Nanobody variants against a BrnT family toxin

The target was a BrnT family toxin from Gammaproteobacteria.

Target sequence: MKVEYDESKNQRNIEARGLPFTLVDRFDFDGALEVEQLVKGERRYFALGHIEGRLHVLVYTLRGDAVRVTSLRKANKREVRKYGAFCES

Starting nanobody, numbered sequentially along the chain: EVQLVESGGGLVKPGGSLRLSCAASGFTISDYTMAWFRQAPGKEREFVSAIKRRGITIYARSVKGRFTISRDNAKNSLYLQMNSLRAEDTAVYYCAASERPPKIFTEGYYDYWGQGTLVTVSS

Here is the predicted structure of the unmutated complex.
Amino acid sequence: MKVEYDESKNQRNIEARGLPFTLVDRFDFDGALEVEQLVKGERRYFALGHIEGRLHVLVYTLRGDAVRVTSLRKANKREVRKYGAFCES
Amino acid sequence: EVQLVESGGGLVKPGGSLRLSCAASGFTISDYTMAWFRQAPGKEREFVSAIKRRGITIYARSVKGRFTISRDNAKNSLYLQMNSLRAEDTAVYYCAASERPPKIFTEGYYDYWGQGTLVTVSS
């Protein structure tokens, strides 16, 4: 999978959250809940899915064949509950 | 030979319902991400809904709560239940299949396509 991102955003995310954007290579897209959003005329994708057994929120856009990472963070308690409830139904 | 054949389109009044079907042959639908796209006249083909291999369902914001995607693995068929139809839902609806995430929203990443079934929502 081709992964792109702004290096400055990546460094800030590492410092603030300990989450390098290269972790997206381990993101389980097949098991993710996803929503498409239109933000200022650009399609943006919100994905709630696992990295190494932990639920994360990934925000990305598509550039040709590449996934361009906008944001990566761990899921909060409410998001974990939402995911669990959806998968049980 | 891989084939996807849509059916169930037609003319319906606003607020009405339709159920679309997509019969698949040449592959097992549970091994693929299956999706519905639609194309209104003069517009790009747009994502409607998908069901991933593990059964996770994804909906475009404009249809969430009104449309339900499902599959019947025994009949190797994909369905779209469309309720509370609106004029803006008028389009040709296409069934599609892809082997790989994450590119479920973008038509260019689907490998197989049906020929489409027309849904017209009009007073």
């Amino acid at each position: 999978m081709k992964v792109e991102y702004d290096e400055s955003k990546n460094q800030r995310n590492i410092e603030a959250r300990g989450l390098p954007f290269t972790l997206v290579d381990r993101f389980d897209f097949d098991g993710a809940l996803e929503v498409e959003q239109l933000v200022k005329g650009e399609r943006r994708y919100f994905a709630l899915g696992h990295i190494e057994g932990r639920l994360h929120v990934l925000v990305y856009t598509l550039r040709g064949d590449a996934v361009r990472v906008t944001s990566l963070r761990k899921a909060n308690k409410r998001e974990v509950r939402k995911y669990g409830a959806f998968c049980e139904s | 030979e891989v084939q996807l054949v849509e059916s169930g389109g037609g003319l319906v009044k606003p607020g009405g319902s339709l159920r679309l079907s997509c019969a698949a042959s040449g592959f097992t639908i549970s091994d693929y991400t299956m999706a519905w796209f639609r194309q209104a006249p003069g517009k790009e083909r747009e994502f409607v809904s998908a069901i991933k291999r593990r059964g996770i369902t994804i909906y475009a914001r404009s249809v969430k709560g009104r449309f339900t995607i499902s599959r019947d693995n025994a009949k190797n068929s994909l369905y779209l239940q469309m309720n509370s139809l609106r004029a803006e839902d008028t389009a040709v609806y296409y069934c599609a299949a892809s082997e790989r995430p994450p590119k479920i929203f973008t038509e260019g990443y689907y490998d197989y396509w049906g020929q489409g079934t027309l849904v017209t929502v009009s007073s």

All structures and outcomes here were computed predictions, and none was tested in an experiment.

1. Basically, K to N at position 103 of the binder pushed predicted binding sharply upward from the starting design. In CDR3, the lysine had rested against target L62 and D65 and hydrogen-bonded to the D65 backbone. Asparagine kept L62 and traded D65 for contact with target Y45 and a hydrogen bond to target Y60. A short, neutral side chain probably suited these aromatic surroundings better. This variant became the baseline.

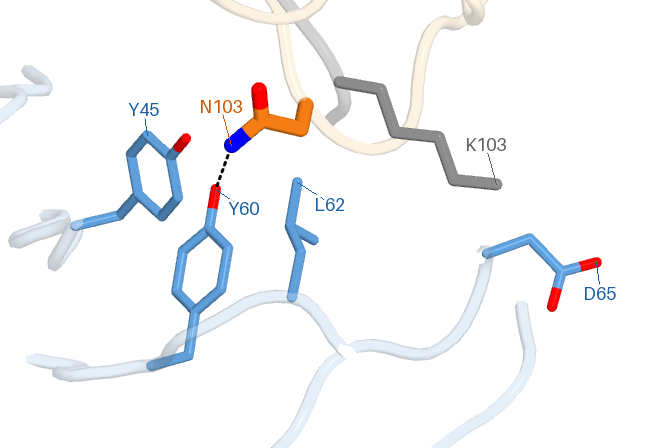
K to N at position 103, with the old side chain gray, the new one orange, and target Y45, Y60, L62 and D65 blue. Dashes in these pictures mark polar contacts in a single prediction; the text counts only contacts that most of the models share.

2. According to the prediction, the variant with R to K at position 100 and P to Y at position 102 bound worse than the baseline. Neither residue at CDR3 position 100 held a steady contact. The proline had only grazed target F29 and Y60, whereas tyrosine lay against target M1 and F29. However, binder N103 lost target Y45 and its bond to Y60, and binder F105 lost target V35. Neither substitution was kept.

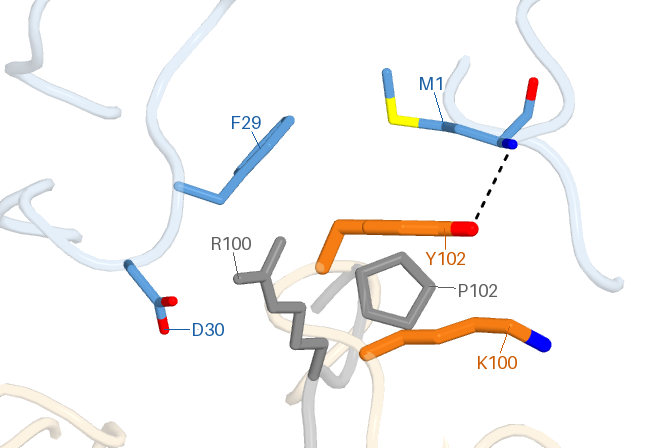
R to K at position 100 and P to Y at position 102, with target M1, F29 and D30.

3. Assessed alone, P to Y at position 102 gave a binder predicted to underperform the baseline. The tyrosine again met target M1 and F29, and binder N103 again lost its hold on target Y45 and Y60. The large ring may have gained its contacts at its neighbor's expense, and the baseline stayed unchanged.

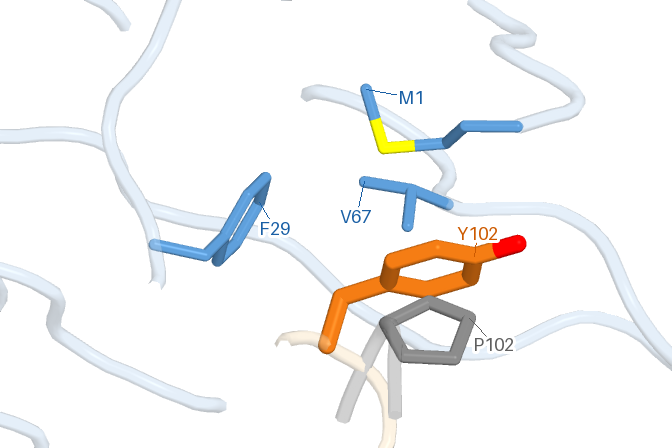
P to Y at position 102, with target M1, F29 and V67.

4. The predicted result for I to G at position 104 was a setback. This CDR3 isoleucine had leaned on target E34, while glycine made no lasting contact. Binder I58 also lost target L33, and binder N103 lost target Y45, suggesting that the isoleucine helped position other interface residues. It was retained.

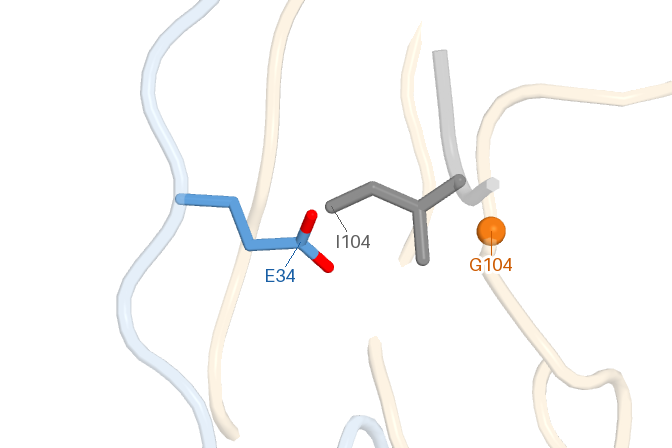
I to G at position 104, with target E34.

5. As a result of K to R at position 52 and F to R at position 105, much predicted affinity was lost. In CDR2, K52 had formed a salt bridge with target E34, touched D30 and hydrogen-bonded to the backbone of F29 and A32. In CDR3, F105 had covered target strand residues E34, V35, E36 and Y45. The variant could not be placed reliably on the target, so no new contacts could explain the loss. It was dropped.

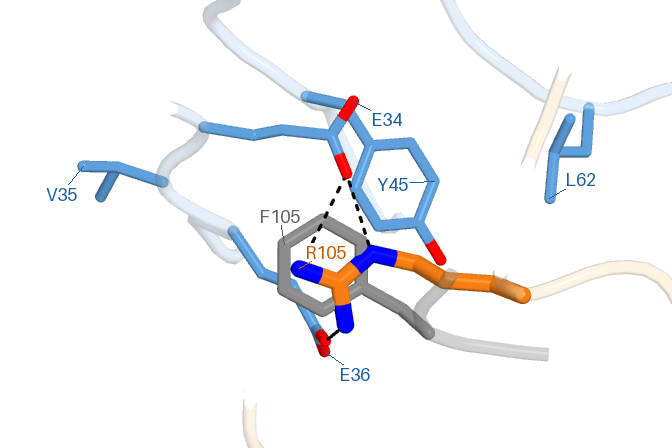
F to R at position 105, with target E34, V35, E36, Y45 and L62.

6. With I to G at position 104 and T to V at position 106, the design likely ranked below the baseline as a binder. Glycine only brushed target E34, and valine, like the CDR3 threonine before it, made marginal contact with target Y45 and L62. Binder I58 lost target L33, and binder N103 lost target Y45 and L62. Valine apparently did not make up for the missing isoleucine, and both substitutions were discarded.

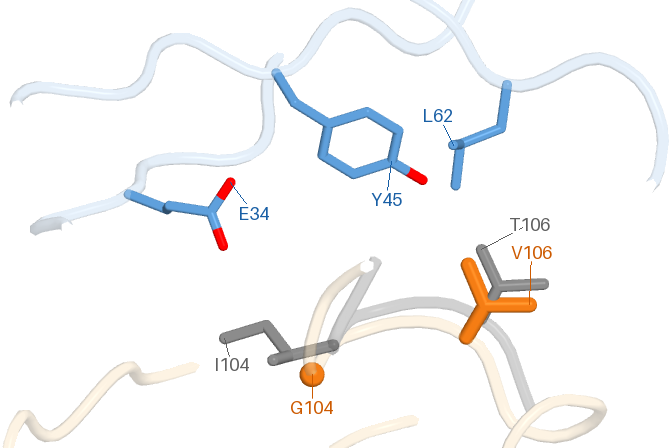
I to G at position 104 and T to V at position 106, with target E34, Y45 and L62.

7. Together, P to Y at position 102 and N to G at position 103 pushed predicted binding upward. Tyrosine reached target V67 as well as M1 and F29, while glycine only skimmed target Y60 and L62. Binder R61 gained a hydrogen bond to the backbone of target E36. Since the same tyrosine had hurt beside asparagine, glycine plausibly supplied the room or backbone freedom to seat it on this hydrophobic patch. The pair entered the baseline.

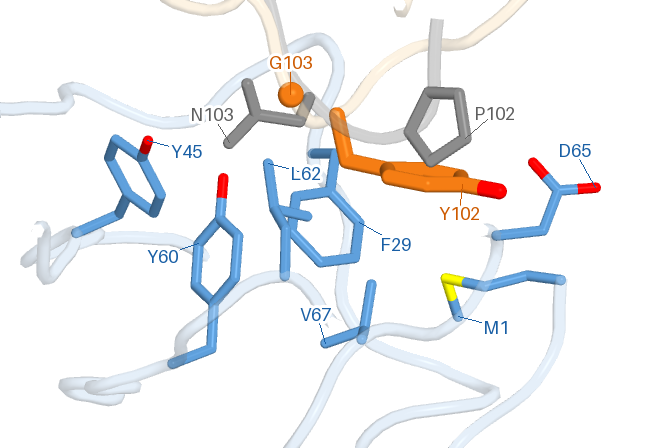
P to Y at position 102 and N to G at position 103, with target M1, F29, Y60, L62 and V67.

8. The variant with K to N at position 52 and T to W at position 106 was predicted to bind far worse than the baseline. Asparagine hydrogen-bonded to the backbone of target D30 but lacked the lysine's salt bridge to E34 and its bonds to F29 and A32. Tryptophan touched target L62, replacing a threonine that now hydrogen-bonded to target Y45. The lost charge was a plausible cause, though neither substitution was isolated. Neither was carried forward.

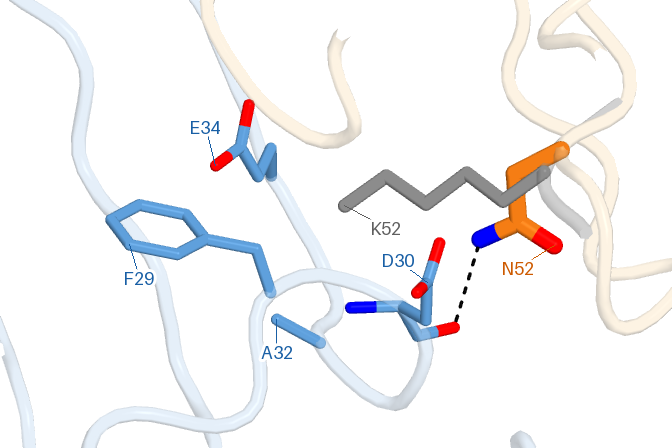
K to N at position 52, with target F29, D30, A32 and E34.

9. When R to K at position 53 and F to E at position 105 were assessed, the modelled binder greatly underperformed the baseline. The CDR2 lysine stayed against target D30 without the arginine's salt bridge. Glutamate lost the ring's contacts with target E34, V35 and Y45 and put a negative charge beside target E36. Both substitutions seemed poorly matched to this acidic surface, and the baseline stood.

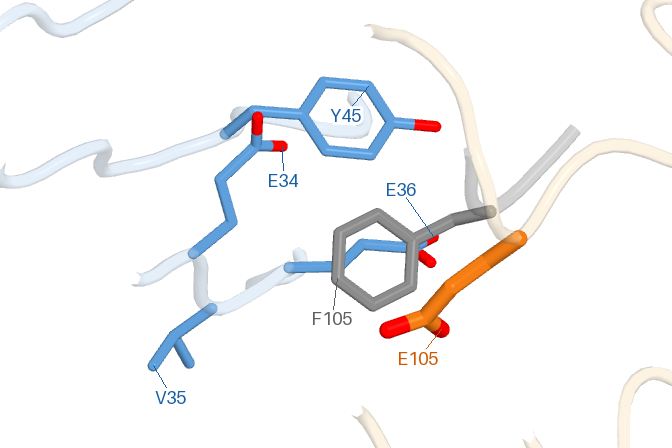
F to E at position 105, with target E34, V35, E36 and Y45.

10. For R to H at position 54 and P to M at position 101, the prediction amounted to a setback. In CDR2, histidine kept contact with target D30 but lost the salt bridge to D28, as might be expected of a shorter, mostly neutral residue. In CDR3, methionine met target D30 where proline had met F29. Either shift could have been responsible, and neither substitution was kept.

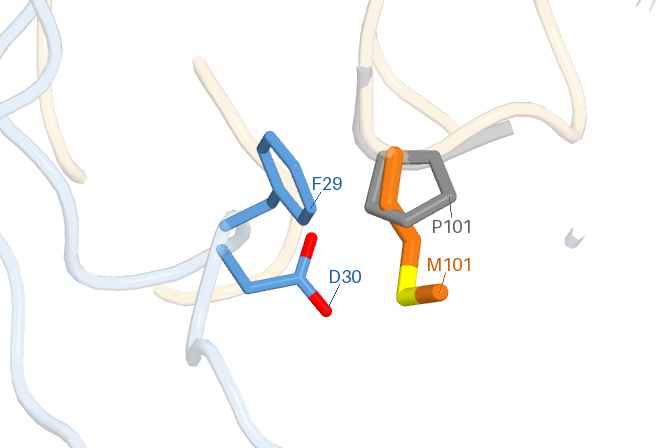
P to M at position 101, with target F29 and D30.

11. As a result of F to R at position 105 alone, a great deal of computed affinity was lost. Arginine still lay against target E36 and Y45, but no longer against E34 or V35, and it formed no salt bridge despite the nearby glutamates. This strand surface appeared to favor a flat, nonpolar ring over a complementary charge. Phenylalanine stayed.

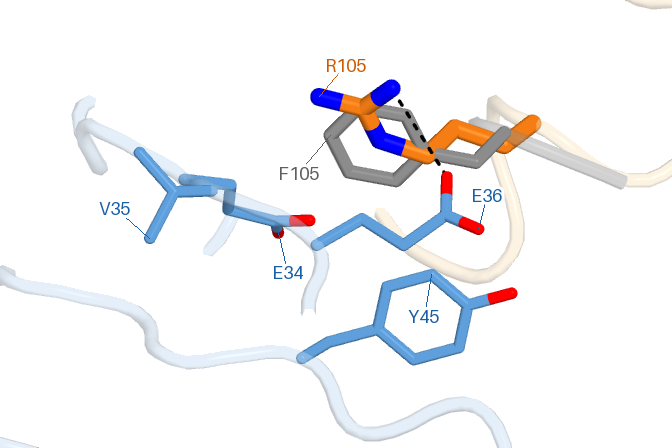
F to R at position 105, with target E34, V35, E36 and Y45.

12. With K to Y at position 52 and T to I at position 106, the binder was predicted to rank far below the baseline. No dependable bound structure emerged, leaving the new contacts unknown. Tyrosine could not supply the lysine's charge toward target E34, nor isoleucine the threonine's side-chain hydrogen bond to target Y45, and either might have mattered. The variant was set aside.

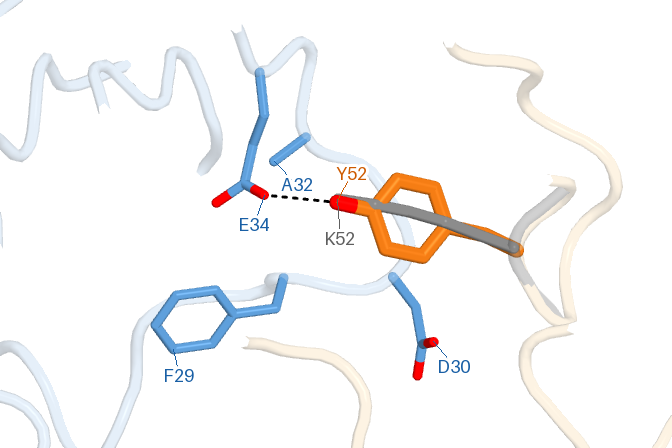
K to Y at position 52, with target F29, D30, A32 and E34.

13. Basically, Y to I at position 102 and T to L at position 106 moved predicted binding upward. Isoleucine gave up target M1, kept F29 and V67, and added L62 and D65. Leucine exchanged the hydrogen bond to target Y45 for contact with target R43. Binder R54 also settled against target D28 and G31, and binder Y109 against target G64. The branched, nonpolar side chains may have let the loops fit more closely, although their separate shares were unknown. Both joined the baseline.

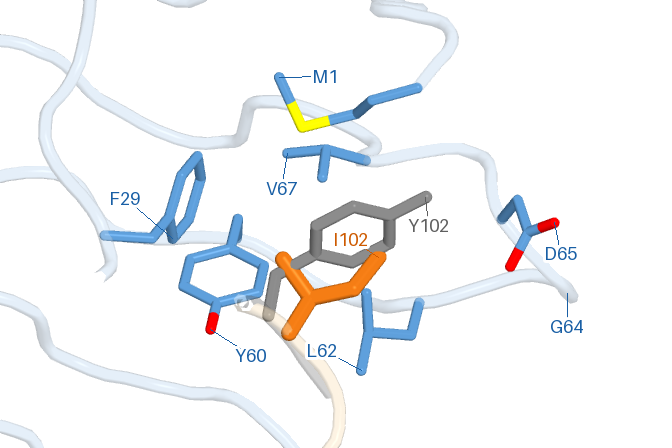
Y to I at position 102, with target M1, F29, L62, D65 and V67.

14. According to the prediction, the variant with I to P at position 102 and L to T at position 106 bound worse than the baseline. Proline touched target F29, Y60 and V67 but not L62 or D65, and threonine left target R43 for faint contact with Y45 and L62. Binder R100 lost a salt bridge to target D65. Binder G103 with these two starting residues thus fell short, and I102 and L106 remained.

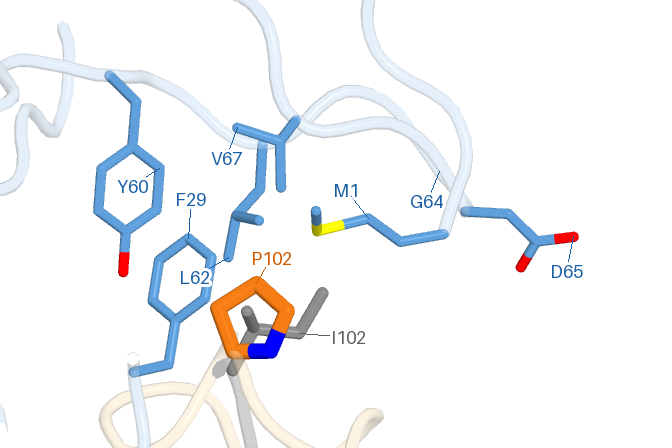
I to P at position 102, with target F29, Y60, L62, D65 and V67.

15. Assessed together, I to Q at position 56 and I to M at position 102 left the binder far behind the baseline in predicted binding. In CDR2, glutamine kept target G31 but exchanged L33 for the helix residue F86. Methionine touched target M1, F29 and V67 and missed L62 and D65. Losing nonpolar contact with the target leucines could have cost binding at either site. Both isoleucines were retained.

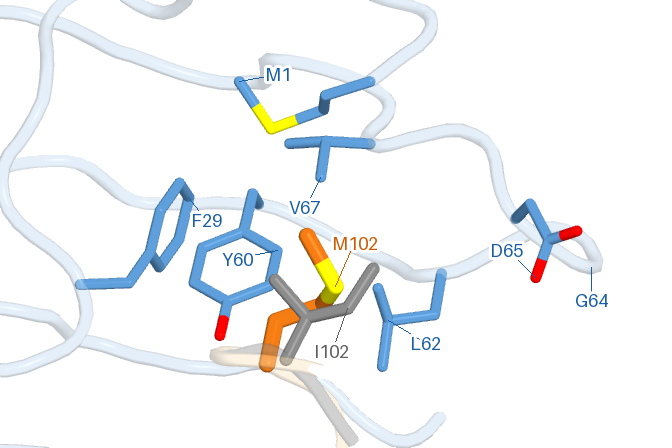
I to M at position 102, with target M1, F29, L62, D65 and V67.

16. The predicted result for I to P at position 102 and Y to L at position 109 was a large setback. Proline again missed target L62 and D65, and binder R100 again lost its salt bridge. In CDR3, leucine lacked the tyrosine's hydrogen bond to the backbone of target G64 and hardly reached G64 or L62. The steeper fall than in variant 14 suggested a role for binder Y109, though position 106 also differed. The baseline was kept.

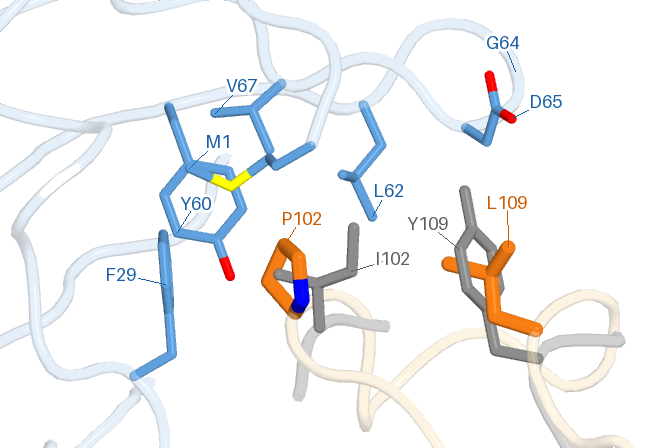
I to P at position 102 and Y to L at position 109, with target F29, L62, G64, D65 and V67.

The best design overall was variant 13, which was predicted to bind far better than the start and had a confidently modelled interface. Its net substitutions were P to I at position 102, K to G at position 103 and T to L at position 106.

Final sequence: EVQLVESGGGLVKPGGSLRLSCAASGFTISDYTMAWFRQAPGKEREFVSAIKRRGITIYARSVKGRFTISRDNAKNSLYLQMNSLRAEDTAVYYCAASERPIGIFLEGYYDYWGQGTLVTVSS

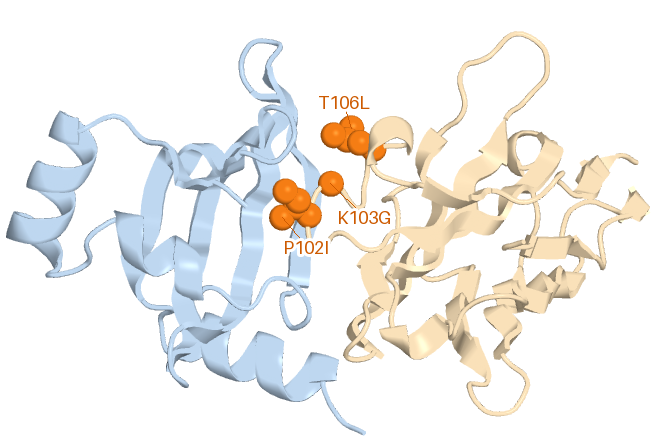
The final complex, with the target pale blue, the binder pale orange and side chains that differ from the start as orange spheres.

The predictions favored positive charge in CDR2, where binder K52, R53 and R54 paired with target E34, D30 and D28, respectively. K52 also bonded to the target backbone, and every variant replacing it fared far worse, though always alongside a second substitution. Beside these charges, the nonpolar binder residues I56 and I58 covered target L33.

In CDR3, the predictions favored phenylalanine at position 105 over target E34 to E36 and Y45, and isoleucine at 102 against target F29, L62 and V67, combined with glycine at 103 and leucine at 106. The best design also kept I104, the R100 salt bridge to target D65 and the Y109 hydrogen bond to target G64. The binder choices most clearly disfavored were arginine at 105, lysine at 103, glycine at 104 and tyrosine at 102 next to N103. Paired substitutions also argued, less directly, against glutamate at 105, glutamine at 56, leucine at 109 and giving up the CDR2 salt bridges.